How does a small helical protein hold on to a surface that is both greasy and charged? Our site, on the bacterial ATP synthase epsilon chain, poses that problem: its strands display aromatic and aliphatic side chains, with glutamates, arginines and lysine close by.

The target's sequence is: MSKFLLEIITPEKQFFKGEVESINIPSLGGACTIMAGHQPMVFATEPGMITIVEEGRTREAFMSEGFIEVRPDETIAFSEAVEWPEDIDERRAKEAKERAEEMLRRNRSAAEYKLNRIALQRAFARLRVKHHGDAGWKDE

Our starting minibinder, 87 residues long, is: MSEKEKKKRVKKGKKILDKYLKEFEKIEIDELEFGEEADKKFNKKKNKFLKIVDVIKKYDLLNDPDTLKELKSTMGEMLKLIKIYLL

The two are predicted to dock like this:
Amino acid sequence: MSKFLLEIITPEKQFFKGEVESINIPSLGGACTIMAGHQPMVFATEPGMITIVEEGRTREAFMSEGFIEVRPDETIAFSEAVEWPEDIDERRAKEAKERAEEMLRRNRSAAEYKLNRIALQRAFARLRVKHHGDAGWKDE
Amino acid sequence: MSEKEKKKRVKKGKKILDKYLKEFEKIEIDELEFGEEADKKFNKKKNKFLKIVDVIKKYDLLNDPDTLKELKSTMGEMLKLIKIYLL
């Protein structure tokens, strides 16, 4: 199976580096799968689940908003936060969800609505990744 | 590779990084302006950021605390601009 080099970088660390078969990303236009030979381009991402296929095995993580550059020789993702399911604090994610829901009820401007909708999306994505990882929803 | 050679490589990389960081900072983005010139400035600043990342990778600077601090700052700024220009 064809592989490509994937790097995932946050301000704090290099979250991932390795040769992979694919990555599914939460692109603005909907989920998108990047594979070896993908045309060079830049994707903007929303908060969501990323799915990495490595050696035929699936790994899932939360990825905050960011961007991904597909290059001829590698793909590099940049995000403010990327978290494996075991590293997600479910209690804090639930609190963040509740705060975002309250702020959305109070918002009257388009800009404030957009920011709080993204904050809610981040919280939902963290909870989804946490529950999926804990519940064992992974394919065999 | 010897510890001395690793230290020399880090010093060289940090010198180049400082140059690119200064160039990145000189590209001023007016968040209220849109159009062809604003897009050109955004793309220029994005390309400089990508060169900063390339230097960090080439010279293996991710373990340097000062470099991590600068990367956090520049990445945060780029993520803010991406929200404006791409999202």

Every structure and binding effect I describe is computed, not measured. The binder meets the target mainly through its second and third helices. We compare each variant with the best design so far, which I call the parent sequence.

If we apply L79R to the binder, predicted binding stays about flat. Leu79, on helix 3, rests against the target's Gly66, Phe67 and Glu80. Arginine brings a charge on a long, partly nonpolar stem, but this variant cannot be placed reliably, so its contacts are unknown. We keep leucine.

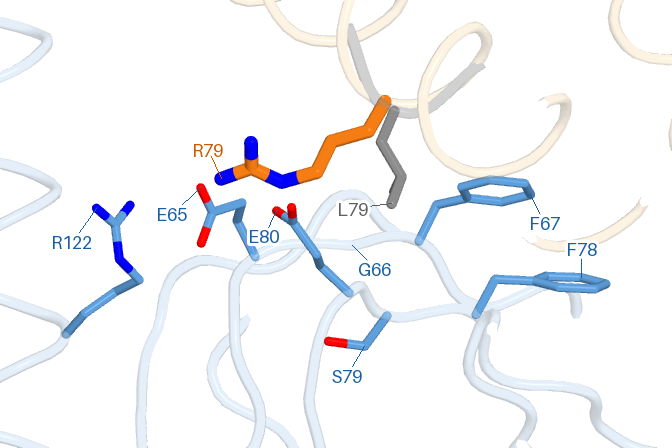
L79R overlaid on the earlier pose near target Phe67 and Glu80, with the old side chain gray, the new one orange and target residues blue. Only one of the repeated predictions is pictured each time, with dashes for its possible hydrogen bonds; the discussion ignores those that don't recur across predictions.

In the L62P/K83M variant, the modelled interaction is roughly preserved. The binder's loop residue Leu62 touches target Gln14, and Lys83 on helix 3 forms a salt bridge with target Glu65. Methionine cannot form that bridge, which suggests it is dispensable, though the paired mutation and an uncertain pose limit the inference. We adopt neither.

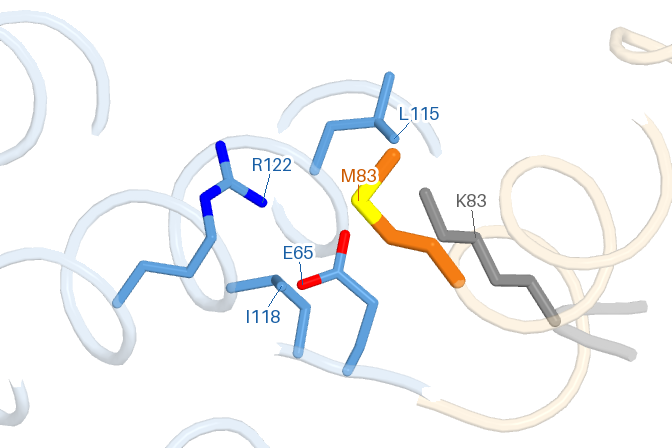
K83M beside target Glu65, Leu115, Ile118 and Arg122.

For K72V, the computation gives weaker binding. Lys72, on helix 3, lies against Pro11 in a target loop. A short, branched valine may not reach it, although the new pose is unresolved.

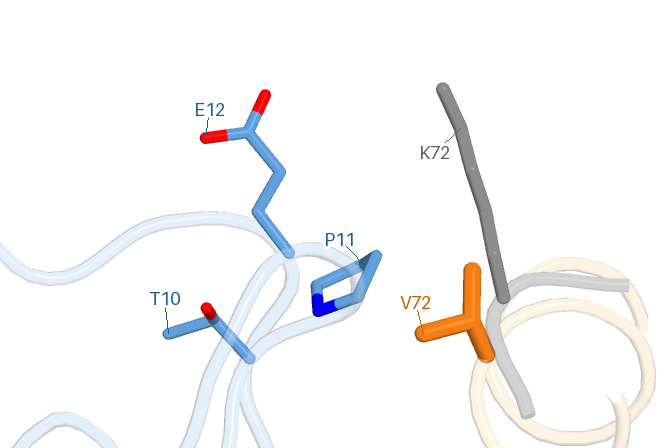
K72V beside target Thr10, Pro11 and Glu12.

We modify the binder through K57E/K72V, and its predicted affinity falls. Lys57, on helix 2, pairs with the target's Glu7 and Glu74, which a glutamate should repel. But the pose is doubtful, and K72V is unfavorable alone, so we cannot divide the blame.

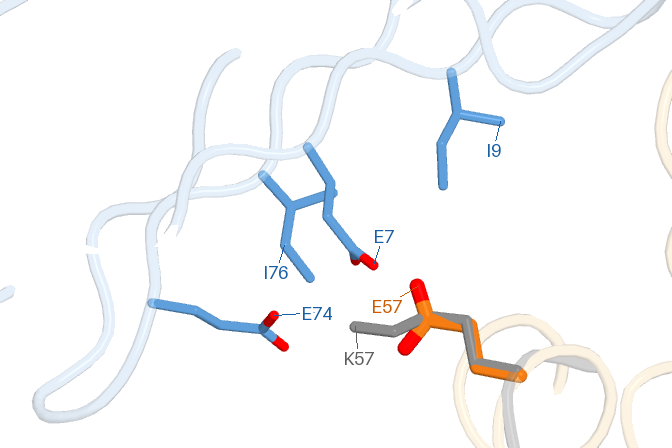
K57E overlaid on the earlier pose near target Glu7 and Glu74.

If we apply K46M/L86Y, predicted binding goes up sharply. On helix 2, Lys46 only grazes target Val42, whereas methionine settles against target Phe67, a plausible match of flexible nonpolar chain and aromatic ring. On helix 3, Leu86 sits against target Ala44, while tyrosine merely brushes that residue and target Leu28.

Elsewhere, binder Leu79 and Leu87 gain contacts with target Ser79 and Glu65, respectively, and binder Ile84 gains a backbone hydrogen bond to target Lys114, while binder Leu62 leaves target Gln14. Neither mutation can claim the credit alone, and both enter the parent sequence.

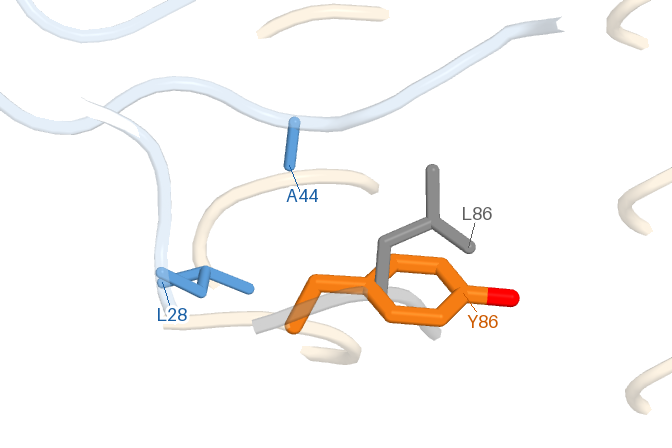
L86Y beside target Leu28 and Ala44.

In the K57E variant, the computed interaction is weakened. Glutamate gains a salt bridge to target Arg71, but gives up lysine's bridges to target Glu7 and Glu74 and now faces their like charges. That exchange probably costs more than it returns.

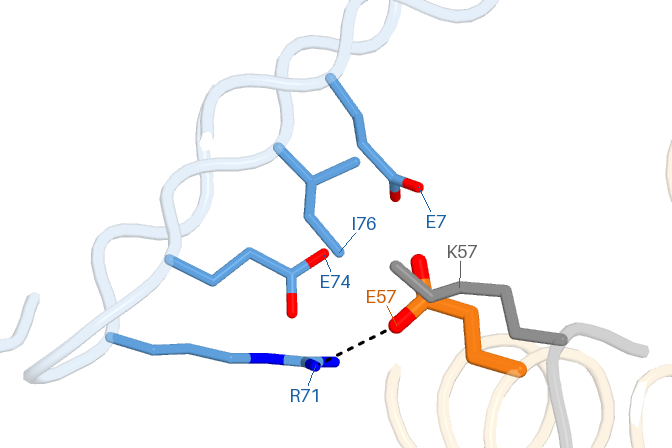
K57E among target Glu7, Arg71 and Glu74.

For D54Y, the prediction is weaker binding. Asp54, on helix 2, forms a salt bridge with target Arg71; tyrosine instead leans on target Glu69. Binder Met75 also loses target Ile9 and Thr10, and binder Leu79 loses target Ser79, so the cost may extend beyond the missing charge pair.

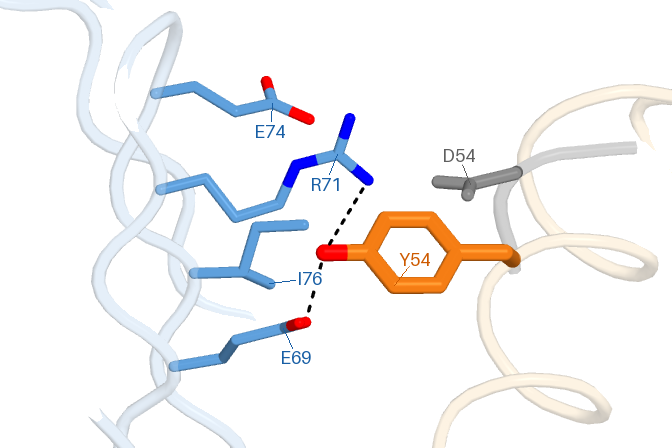
D54Y beside target Glu69 and Arg71.

We change the binder through K57F, and its expected affinity falls steeply. The ring finds contacts with the target's Glu7, Ile9 and Ile76, but lysine's salt bridges are gone. Packing seems a poor substitute for positive charge at this acidic spot.

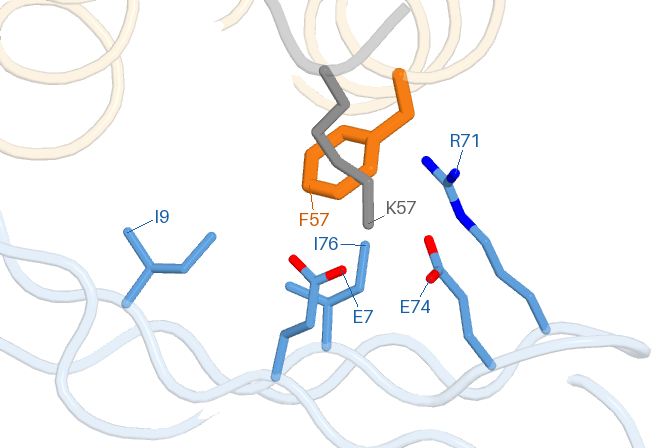
K57F among target Glu7, Ile9, Glu74 and Ile76.

If we introduce L79N, predicted binding goes far down. In this parent sequence, Leu79 covers target Gly66, Phe67, Ser79 and Glu80. Asparagine is smaller, and its amide is costly to bury without partners. That is a reasonable explanation, but there is no dependable pose to check it against.

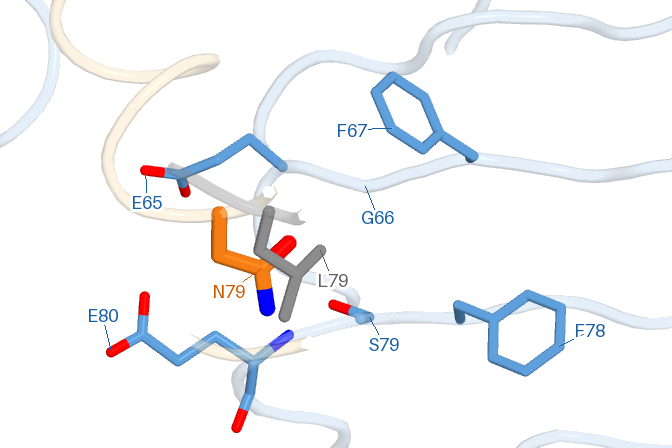
L79N near target Gly66, Phe67, Ser79 and Glu80.

In the L87R variant, the modelled interaction is greatly weakened. Leu87, at the binder's very end, nestles against target Leu28 and Glu65. Arginine might lose that fit and bring positive charge near target Lys114, though its placement is uncertain.

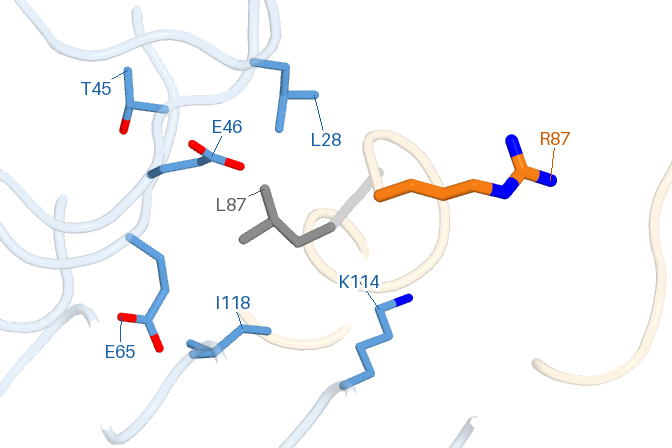
L87R overlaid on the earlier pose near target Leu28, Glu65 and Lys114.

For V53I/K72M, the computation gives much weaker binding. Isoleucine on helix 2 touches target Phe78, as valine does, and methionine on helix 3 touches target Pro11, as lysine does. These contacts do not explain the loss.

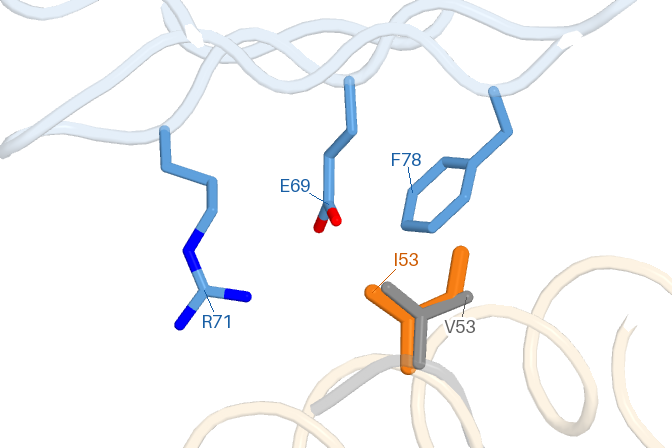
V53I near target Glu69, Arg71 and Phe78, with the old binder overlaid on the new pose.

We modify the binder through L79S/L87F, and its predicted affinity drops a long way. Serine offers little to cover target Phe67, and phenylalanine may fit awkwardly where leucine meets target Leu28 and Glu65. Either could matter, and the variant has no trustworthy pose.

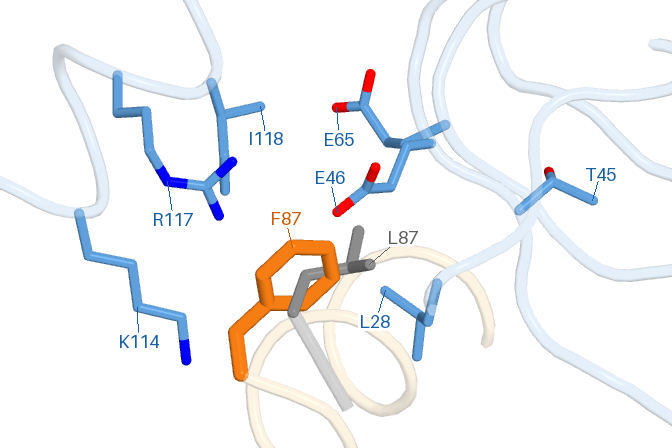
L87F overlaid on the earlier pose near target Leu28, Glu65 and Ile118.

If we apply Y86A, predicted binding goes up. Tyrosine and alanine both only skim target Leu28 and Ala44, and binder Leu79 loses its contact with target Gly66, so the contacts offer no clear reason. Perhaps alanine, a good helix former, serves better than a large ring with little to do. Ala86 joins the parent sequence.

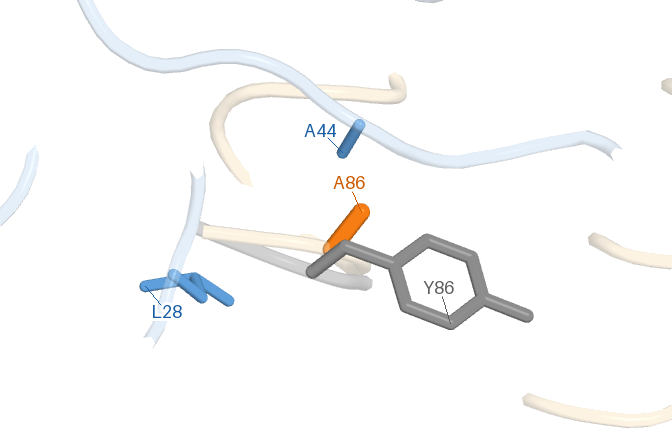
Y86A beside target Leu28 and Ala44.

In the L79S variant, the computed interaction is severely weakened. Leu79 now lies against target Pro11, Phe67, Ser79 and Glu80. We cannot place the serine with confidence, but as with asparagine, a short polar group probably leaves this patch poorly covered. Arginine, tolerated in the starting design, at least has a long hydrocarbon stem.

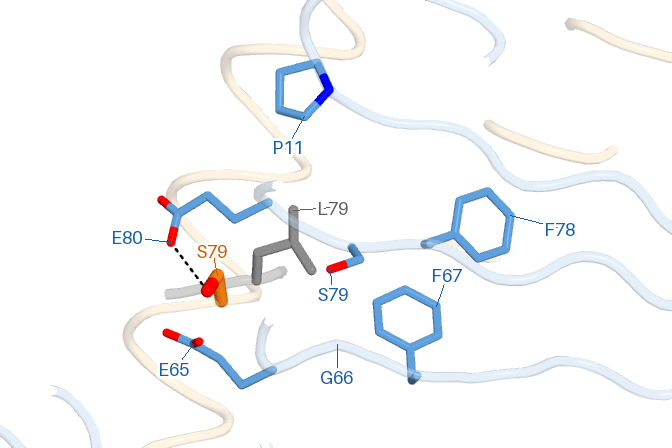
L79S near target Pro11, Phe67, Ser79 and Glu80.

For L50Y/K57W, the prediction is far weaker binding. On helix 2, Leu50 contacts target Val42 and Glu69, while Lys57 bridges to target Glu7 and Glu74 and lies along target Ile76. The new rings add bulk and remove that charge. The pose is unclear, but the result agrees with the other replacements of Lys57.

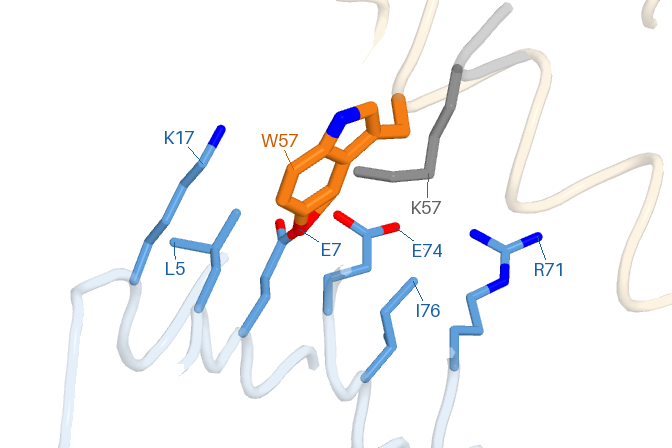
K57W among target Glu7, Arg71, Glu74 and Ile76.

We alter the binder through K57L/K72H, and its expected affinity falls sharply. Leu57 touches target Arg71 but cannot pair with the glutamates. Binder His72 keeps the contact with target Pro11 and adds a hydrogen bond to its backbone, and binder Leu79 regains target Gly66. The lost salt bridges may outweigh these gains, though neither mutation is tested alone.

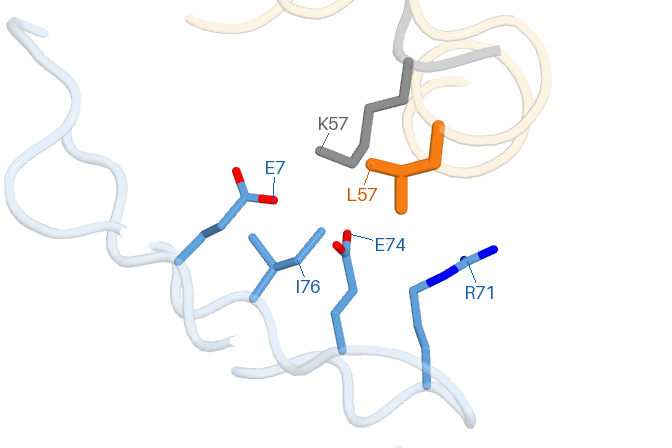
K57L among target Glu7, Arg71 and Glu74.

If we apply V53F, predicted binding goes up. Val53 reaches only target Phe78, whereas phenylalanine also spans target Ile9 and Ile76. Binder Lys57 gives up its contact with that Ile76 but keeps its salt bridges. The ring appears to cover more nonpolar surface without sacrificing a charge pair, and we carry it forward.

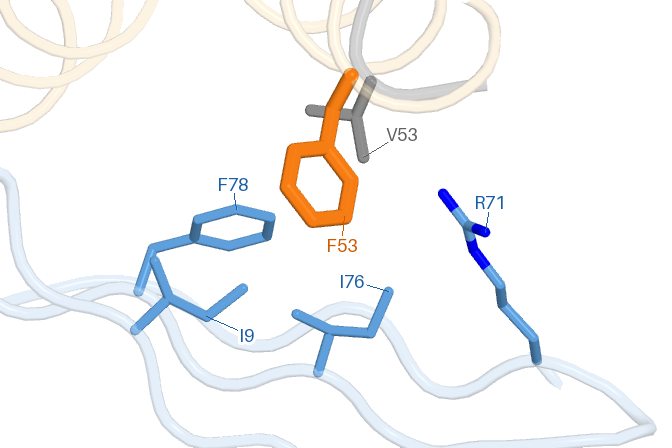
V53F beside target Ile9, Ile76 and Phe78.

In the I82L variant, the modelled interaction is weakened. Ile82, on helix 3, presses on target Ala44 and Phe67; leucine keeps both and adds target Gly66. The contacts alone do not account for this, though the shifted branch may fit less comfortably. We keep isoleucine.

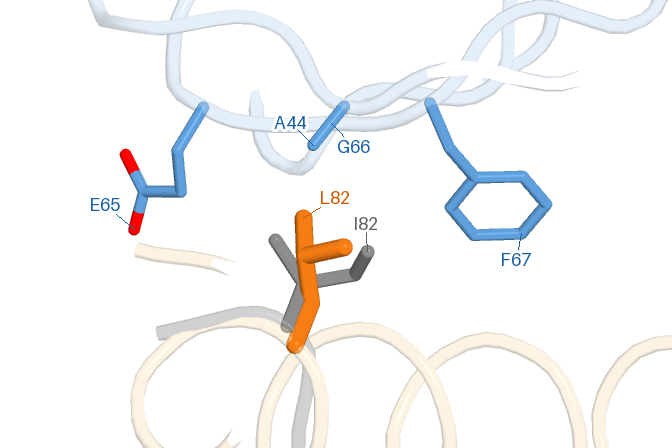
I82L beside target Ala44, Gly66 and Phe67.

The best design overall therefore carries K46M/V53F/L86A relative to the start. It is predicted to bind far better, and its interface is modelled with confidence.

Its sequence is: MSEKEKKKRVKKGKKILDKYLKEFEKIEIDELEFGEEADKKFNKKMNKFLKIFDVIKKYDLLNDPDTLKELKSTMGEMLKLIKIYAL

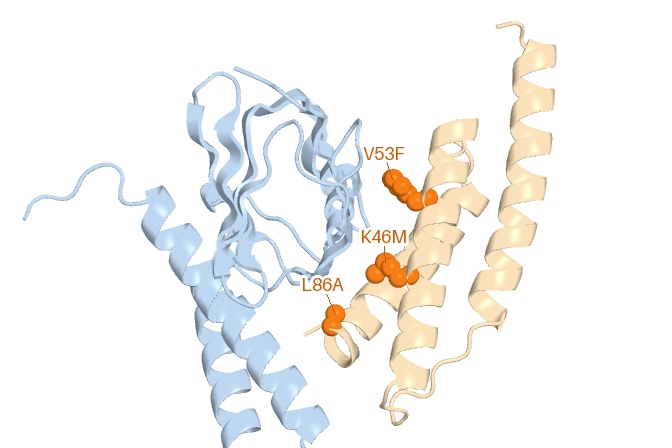
The whole final complex, with the target pale blue, the binder pale orange and the side chains that differ from the start as orange spheres.

So what does this target want? The predictions favor a nonpolar face over its two central phenylalanines. Binder Met46, Phe49, Met78, Leu79 and Ile82 gather on target Phe67, while binder Phe49, Leu50, Phe53 and Met75 cover target Phe78. Shape matters here: on the binder, an aromatic ring is favored at 53, isoleucine over leucine at 82, alanine over tyrosine at 86, and leucine over arginine at 87.

Around that face, the predictions favor matched charges: binder Lys57 for target Glu7 and Glu74, and binder Asp54 for target Arg71. They also favor keeping binder Lys72 against target Pro11, while the bridge from binder Lys83 looks more negotiable. They advise against short polar side chains at binder position 79, and against trading the charges at 54 and 57 for extra packing.